# Antibody substitutions at the surface of a DUF4258 protein

The target is a bacterial DUF4258 domain-containing protein: MQTDDIENCILNGEILEEYLDDYPYCSYLILGLTTKSEKLHVVCGIGDNKLWIITAYFPSLDKWDNNFKERKEQ

The starting antibody Fv, with its heavy chain (HC) and light chain (LC) each numbered sequentially: VH: QVQLVQSGAEVKKPGSSVKVSCKASGYTNGVRYMHWVRQAPGQGLEWMGEIFDGNDKTDYNQRFKGRVTITADESTSTAYMELSSLRSEDTAVYYCARGPHFPGRSFAIWGQGTLVTVSS VL: DIVMTQTPLSLSVTPGQPASISCRSSQSLLFSNGNSLLHWYLQKPGQSPQLLIYEASNRFSGVPDRFSGSGSGTDFTLKISRVEAEDVGVYYCMQGLQLPYTFGQGTKLEIK

Predicted complex (target, then binder):
Amino acid sequence: MQTDDIENCILNGEILEEYLDDYPYCSYLILGLTTKSEKLHVVCGIGDNKLWIITAYFPSLDKWDNNFKERKEQ
Amino acid sequence: QVQLVQSGAEVKKPGSSVKVSCKASGYTNGVRYMHWVRQAPGQGLEWMGEIFDGNDKTDYNQRFKGRVTITADESTSTAYMELSSLRSEDTAVYYCARGPHFPGRSFAIWGQGTLVTVSS
Amino acid sequence: DIVMTQTPLSLSVTPGQPASISCRSSQSLLFSNGNSLLHWYLQKPGQSPQLLIYEASNRFSGVPDRFSGSGSGTDFTLKISRVEAEDVGVYYCMQGLQLPYTFGQGTKLEIK
Repeated sequence: MQTDDIENCILNGEILEEYLDDYPYCSYLILGLTTKSEKLHVVCGIGDNKLWIITAYFPSLDKWDNNFKERKEQ
Repeated sequence: QVQLVQSGAEVKKPGSSVKVSCKASGYTNGVRYMHWVRQAPGQGLEWMGEIFDGNDKTDYNQRFKGRVTITADESTSTAYMELSSLRSEDTAVYYCARGPHFPGRSFAIWGQGTLVTVSS
Repeated sequence: DIVMTQTPLSLSVTPGQPASISCRSSQSLLFSNGNSLLHWYLQKPGQSPQLLIYEASNRFSGVPDRFSGSGSGTDFTLKISRVEAEDVGVYYCMQGLQLPYTFGQGTKLEIK
């Protein structure tokens, strides 16, 4: 996973969750695609006129639904 | 406002296991870390491990040598810590704690603690 | 493991007087963004720990401004400008840079 993949996910993806109680700034879970069209989750923050890349991971079907938007129920 | 509410005190025999729950309520739980920290009577704090909700990735303090298992149930917003092969030295108050997504692991929110007593 | 060493281990302070607690880490706690990942907690008698200072010097929301943190790298200080009765408890420093995350042994603050 490279910087271009994360940037593509953020620029062209959608916000799945908002964490308005995070500190020092709010943070967000983004679903998008790598440059090779693989599904990617990125957690990022916005504050102090900056975008903060916090973490990125490939979501799995063990935990997430088929479109990687909602967590599976038991 | 987020609260972490833990299960009640337990008395256990050596060699058994204990599973402590930590239910989060209030604002969104989301994709976050949940941490477990323990404190033996009259002693300091010891970090036990963490779970990341996004991919259920766990990291453990190797001092526990595989005796700790941390899990989460998102349908109930509850995290669990299980400690197996209990010894008298495991008598402690066990806390769950949560901090920001941002690096550094500053724990702003703590559960009330669960006393686990291990005695014969 | 990063070892966190606090001094003193015990303090007895007259109300209204300042207090100072030192924390030293066995390795630098400096993160790539220029911040040191060193946190301070207070555990009041019978309570869970509460966050006072994060990243060496940032006062957490709701913490009185008589509490301040300073230092960088390996040497850190928590100061209380004027100790009040409610400040009684055990103070812990903690590093959040490297697994396993570790705490100092604690500093018990009492009122004289």

Every structure and effect described here comes from a computer model's assessment of the interface, not from measurement.

## The heavy-chain loops and the light-chain framework

What happens with tryptophan in place of HC Asp53 and methionine in place of HC Pro100?

Result: Predicted affinity decreases sharply, and the starting design remains the current lead. There, Asp53 forms a salt bridge and a backbone hydrogen bond with target Lys63, while Pro100 rests against target Tyr23. The mutant cannot be placed reliably on the target, and neither substitution can be blamed alone.

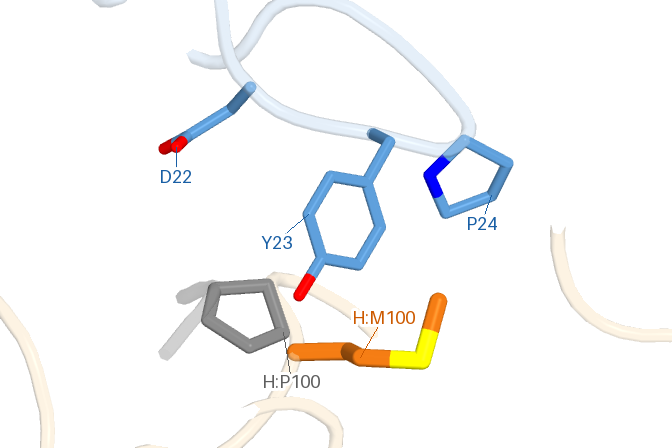
Methionine (orange) in place of HC Pro100 (gray), with target Asp22, Tyr23 and Pro24 (blue). These views use one predicted model apiece and draw its polar contacts as dashes; the discussion ignores those that don't recur across predictions.

What does phenylalanine in place of LC Tyr54 do?

Result: Predicted affinity is essentially unchanged, so tyrosine stays. Either ring at this framework position lies against target Tyr23, which suggests that the hydroxyl adds little.

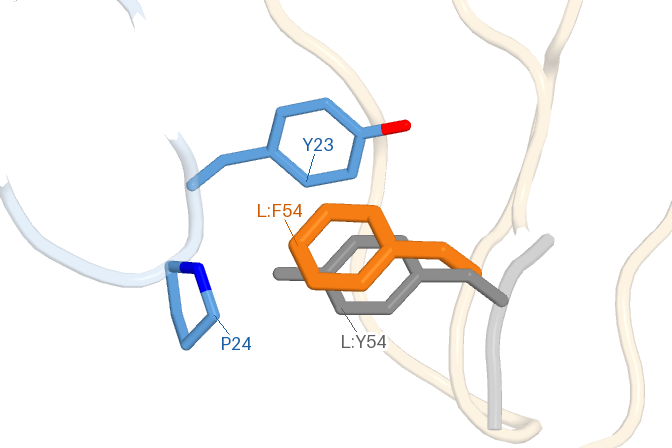
Phenylalanine in place of LC Tyr54, with target Tyr23 and Pro24.

How does a mutant fare with tryptophan in place of HC Asp53 and aspartate in place of HC Ala108?

Result: Predicted affinity increases, and this mutant becomes the current lead. Position 53 trades its bonds to target Lys63 for a backbone hydrogen bond to target Arg71. Asp108 touches target Tyr23, as alanine did. These contacts offer no clear explanation, and the gain belongs to the pair.

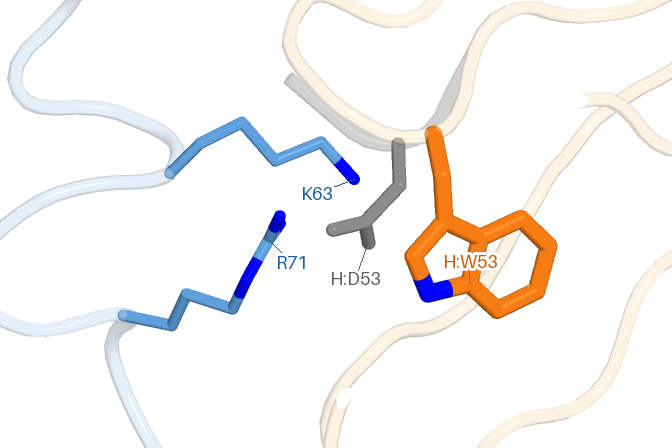
Tryptophan in place of HC Asp53, with target Lys63 and Arg71.

What follows from tyrosine in place of HC Arg32 and serine in place of HC Asp108?

Result: The pair decreases predicted affinity and is dropped. Arg32, in CDR-H1, touches target Tyr19 and forms salt bridges with target Asp21 and Asp22, whereas tyrosine finds no lasting partner. Ser108 still meets target Tyr23. Losing a positive charge beside the acidic patch is a plausible cause, though the serine may contribute.

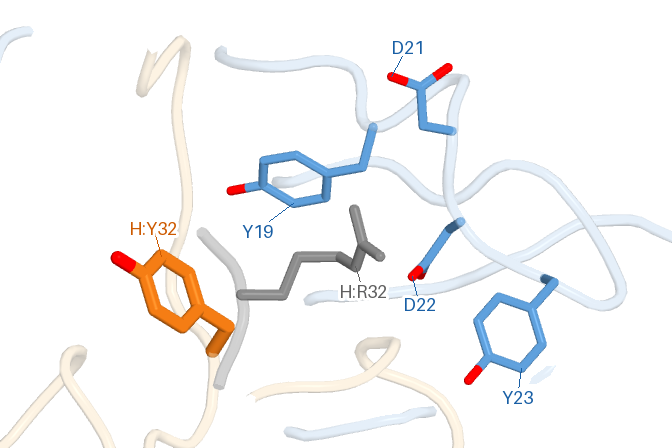
Tyrosine in place of HC Arg32, with target Tyr19, Asp21, Asp22 and Tyr23.

## CDR-H3 and neighbouring CDR-H2

What is the effect of isoleucine in place of HC Phe102?

Result: A large decrease in predicted affinity leaves phenylalanine in the current lead. Its ring nestles among target residues including Tyr23, Pro24, Tyr25, Trp52 and Ile54. The mutant's position on the target is uncertain, but a smaller, branched side chain probably cannot fill this site as a flat ring does.

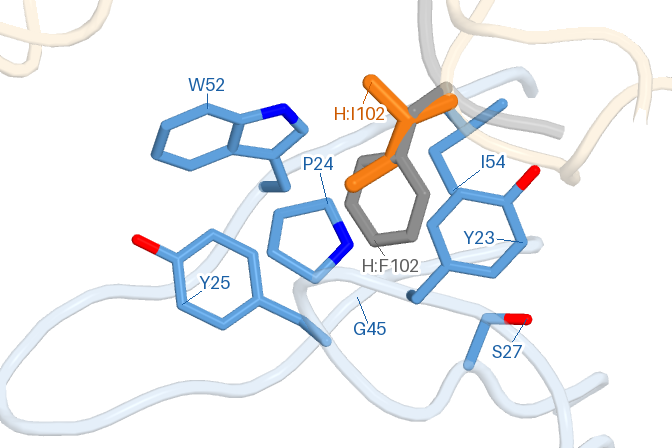
Isoleucine in place of HC Phe102, with target Tyr23, Pro24, Tyr25, Trp52 and Ile54.

What about tyrosine in place of HC Ser106?

Result: Predicted affinity decreases steeply, and the mutant is set aside. Serine hydrogen-bonds to target Tyr23 through both backbone and side chain. No dependable model of the mutant complex emerges, so crowding by the much larger ring is only an inference.

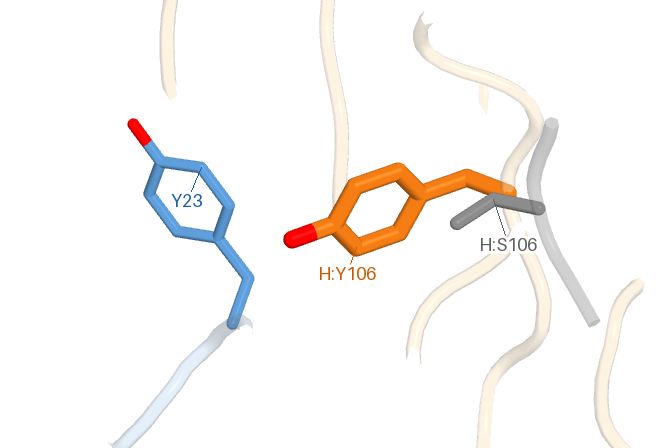
Tyrosine in place of HC Ser106, with target Tyr23.

How does methionine in place of HC Asp108 compare?

Result: This substitution greatly decreases predicted affinity, so aspartate is retained. Asp108 sits against target Tyr23, while methionine's contacts cannot be assigned with confidence. The position may suit short side chains better than a long, nonpolar one.

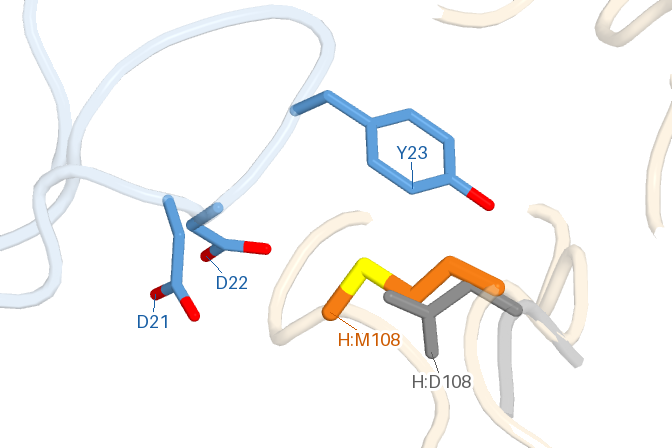
Methionine in place of HC Asp108, with target Asp21, Asp22 and Tyr23.

What comes of proline in place of HC Trp53?

Result: Predicted affinity holds about level, and the current lead keeps tryptophan. A backbone hydrogen bond to target Arg71 gives way to one with target Lys63. Both residues engage through the main chain, suggesting that tryptophan's large ring contributes little.

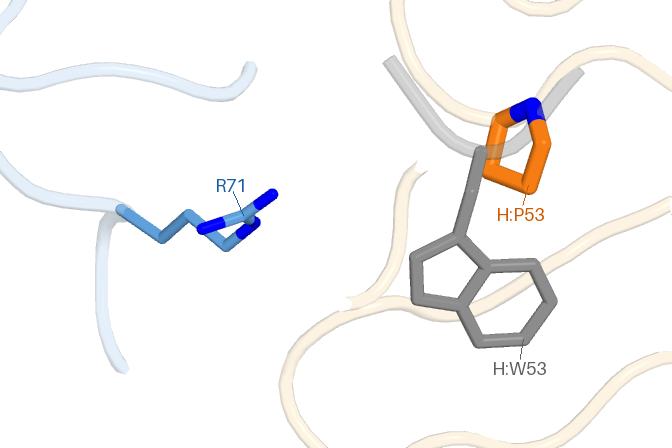
Proline in place of HC Trp53, with target Arg71.

What happens with glutamine in place of HC His101?

Result: Predicted affinity decreases markedly, and histidine stays. It lies against target Tyr19, Val43 and Ile54 and hydrogen-bonds to target Asp22 and Ser27. Glutamine preserves the backbone bond to Asp22 but loses the side-chain bonds and the Val43 contact. This site seems to need a compact ring with precisely placed polar atoms.

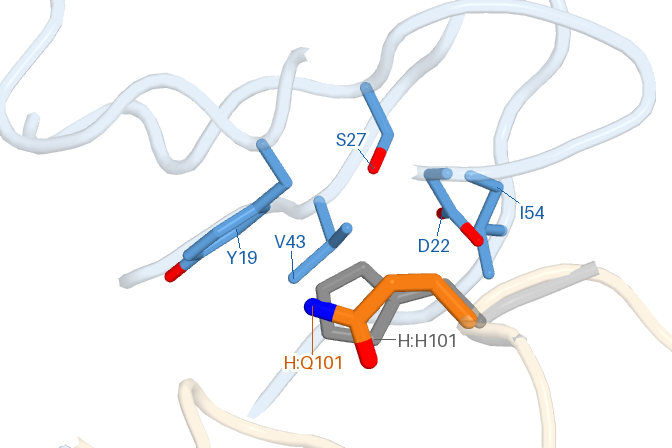
Glutamine in place of HC His101, with target Tyr19, Asp22, Ser27, Val43 and Ile54.

What does glycine in place of HC Ser106 do?

Result: Predicted affinity increases, and glycine joins the current lead. The side-chain hydrogen bond to target Tyr23 disappears, but the backbone bond survives. HC Arg105 and LC Leu51 now reach Tyr23, and LC Tyr54 reaches target Pro24, although HC Asn29 and Phe102 give up some contact. Removing the side chain may let the antibody settle closer around this target loop.

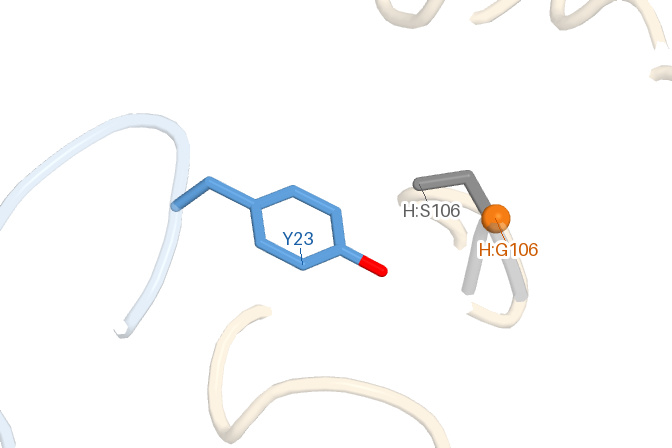
Glycine in place of HC Ser106, with target Tyr23.

## Around target Arg71 and Tyr23

What is the effect of aspartate in place of HC Gly54?

Result: An increase in predicted affinity makes this mutant the current lead. Glycine only grazes target Tyr57 and Lys63. Aspartate rests against Tyr57, hydrogen-bonds to it and forms a salt bridge with target Arg71. These additions apparently outweigh the loss of a salt bridge between HC Arg98 and target Asp21.

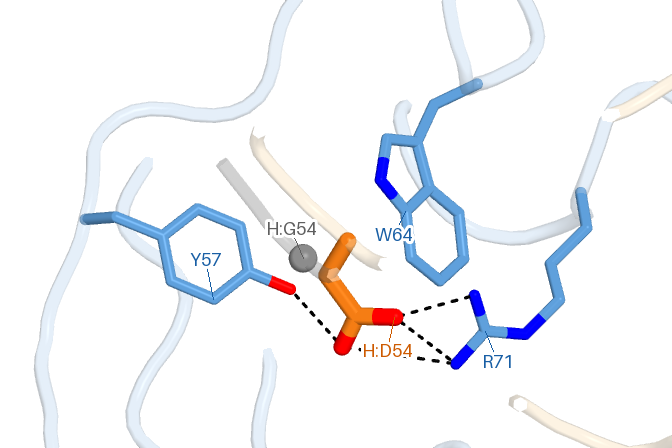
Aspartate in place of HC Gly54, with target Tyr57, Trp64 and Arg71.

How does glutamate in place of HC Gly106 fare?

Result: Predicted affinity decreases sharply, so glycine is kept. Glutamate touches target Tyr23 and hydrogen-bonds to it, but the backbone bond is lost. LC Leu51 also parts from Tyr23, and LC Tyr54 from target Pro24. Together with the tyrosine and serine results, this suggests there is little room for a side chain here.

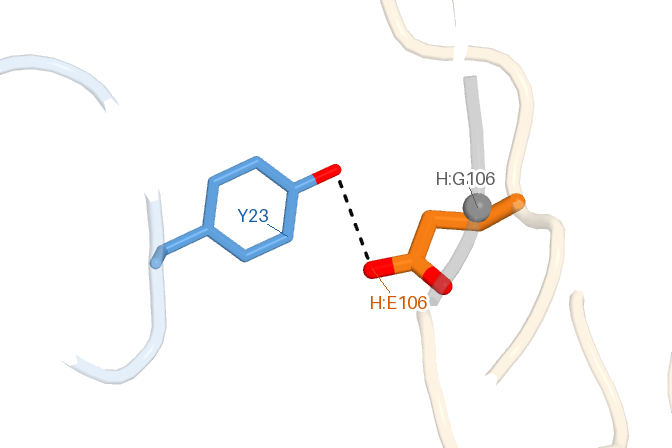
Glutamate in place of HC Gly106, with target Tyr23.

What follows from aspartate in place of HC Trp53?

Result: Predicted affinity increases, and aspartate, the starting residue here, is carried forward. It keeps the backbone hydrogen bond that tryptophan by now makes to target Lys63 and adds a salt bridge with target Arg71. New hydrogen bonds involving backbone atoms also link HC Asn29, Gly30 and Asp54 to target Glu18, Tyr19 and Trp64, respectively. With Asp54 alongside, a small acid seems to suit this basic patch better than a bulky ring.

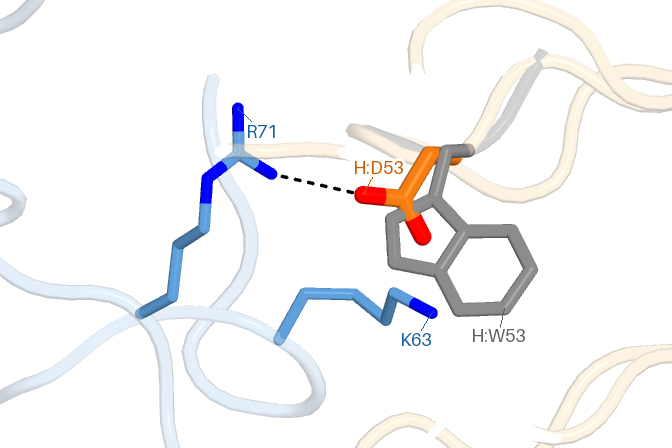
Aspartate in place of HC Trp53, with target Lys63 and Arg71.

What about alanine in place of HC Asp54?

Result: The substitution decreases predicted affinity and is not kept. Alanine still touches target Tyr57 and retains the backbone bond to target Trp64, but it cannot hydrogen-bond to Tyr57 or pair with target Arg71. HC Asp53 gains a salt bridge to target Lys63, evidently too little to compensate. Like the comparison with glycine, this points to the value of the carboxylate.

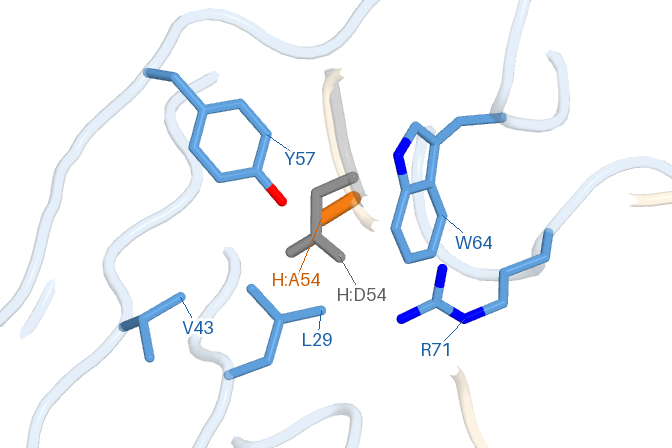
Alanine in place of HC Asp54, with target Leu29, Val43, Tyr57, Trp64 and Arg71.

## The target's aromatic surfaces

What happens with phenylalanine in place of HC His101 and leucine in place of HC Phe102?

Result: Predicted affinity decreases greatly, and neither substitution is adopted. Phe101 lacks histidine's hydrogen bonds and touches only target Ile54. Leu102 holds on to target Pro24 and Tyr25 but loses Tyr23, Trp52 and Ile54. Both positions shed contacts, and their shares of the decrease cannot be separated.

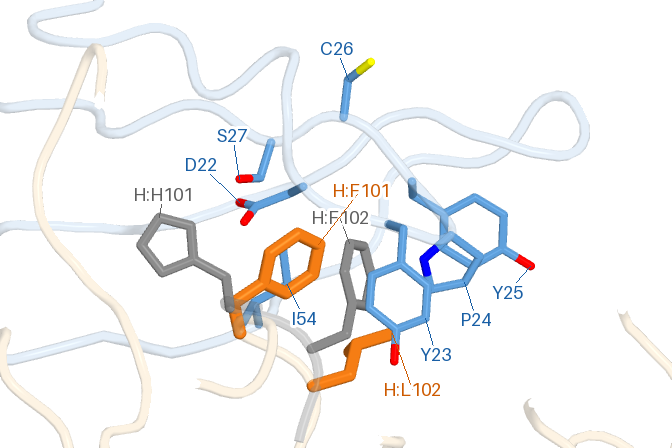
Phenylalanine in place of HC His101 and leucine in place of HC Phe102, with target Asp22 through Ser27 and Ile54.

How does methionine in place of LC Phe60 compare?

Result: There is no appreciable change in predicted affinity, and phenylalanine remains. Both side chains lean on target Tyr23 from CDR-L2, so a nonpolar surface appears sufficient, with or without a ring.

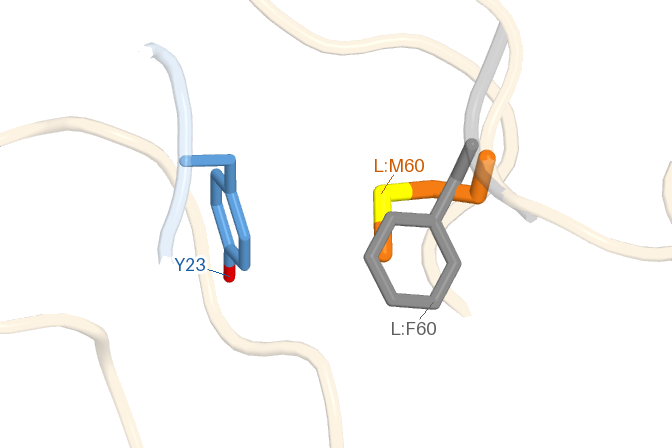
Methionine in place of LC Phe60, with target Tyr23.

What does leucine in place of HC Asn55 do?

Result: Predicted affinity decreases steeply, and asparagine stays. Leucine makes fuller contact with target Tyr57, which asparagine merely brushes, but the contacts of CDR-H1 change. HC Asn29 leaves target Glu17, and target Tyr19 loses its hydrogen bond to HC Gly30 and its contact with HC Arg32. That arginine pairs with Glu17 but also presses against the like-charged target Arg71. This wider disturbance may cost more than the local contact gains.

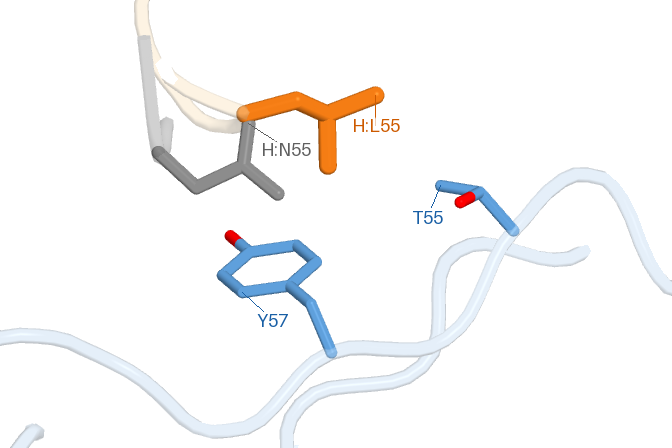
Leucine in place of HC Asn55, with target Thr55 and Tyr57.

## The whole interface

The best design of the series has far higher predicted affinity than the start, and its interface is modelled with confidence. It carries aspartate in place of HC Gly54, glycine in place of HC Ser106 and aspartate in place of HC Ala108.

Its sequence is: VH: QVQLVQSGAEVKKPGSSVKVSCKASGYTNGVRYMHWVRQAPGQGLEWMGEIFDDNDKTDYNQRFKGRVTITADESTSTAYMELSSLRSEDTAVYYCARGPHFPGRGFDIWGQGTLVTVSS VL: DIVMTQTPLSLSVTPGQPASISCRSSQSLLFSNGNSLLHWYLQKPGQSPQLLIYEASNRFSGVPDRFSGSGSGTDFTLKISRVEAEDVGVYYCMQGLQLPYTFGQGTKLEIK

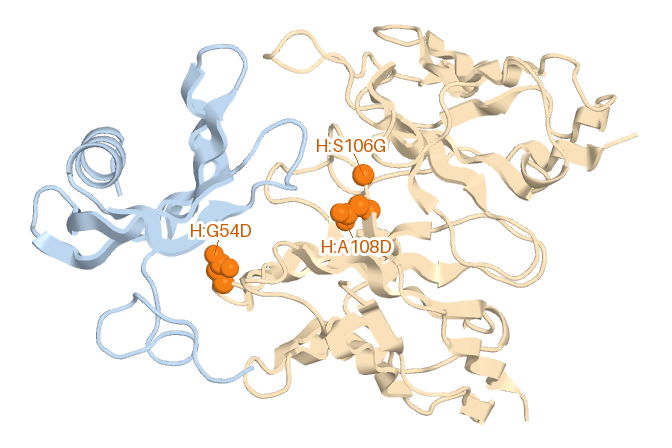
The final complex, with the target pale blue, the binder pale orange and side chains that differ from the start as orange spheres.

What does this target want from a binder?

In CDR-H3, the predictions favor histidine at HC 101, bonding to target Asp22 and Ser27, and phenylalanine at HC 102, spanning the target's Tyr23 loop, Trp52 and Ile54. Around Tyr23 they favor glycine at HC 106 and a short residue such as aspartate at HC 108. The light chain's share of that surface is more tolerant, accepting phenylalanine at LC 54 or methionine at LC 60.

They also favor complementary charges. HC Arg32 faces target Asp21 and Asp22, while HC Asp53, Asp54, Asp56 and Glu74 face the patch formed by target Lys63 and Arg71. Single substitutions support this directly at HC 53 and 54.

The predictions argue against replacing HC His101 or Phe102, removing the acid at HC 54, or putting a large side chain at HC 106, methionine at HC 108 or leucine at HC 55. A new local contact appears to be a poor trade when it costs backbone hydrogen bonds and the fit of neighbouring loops.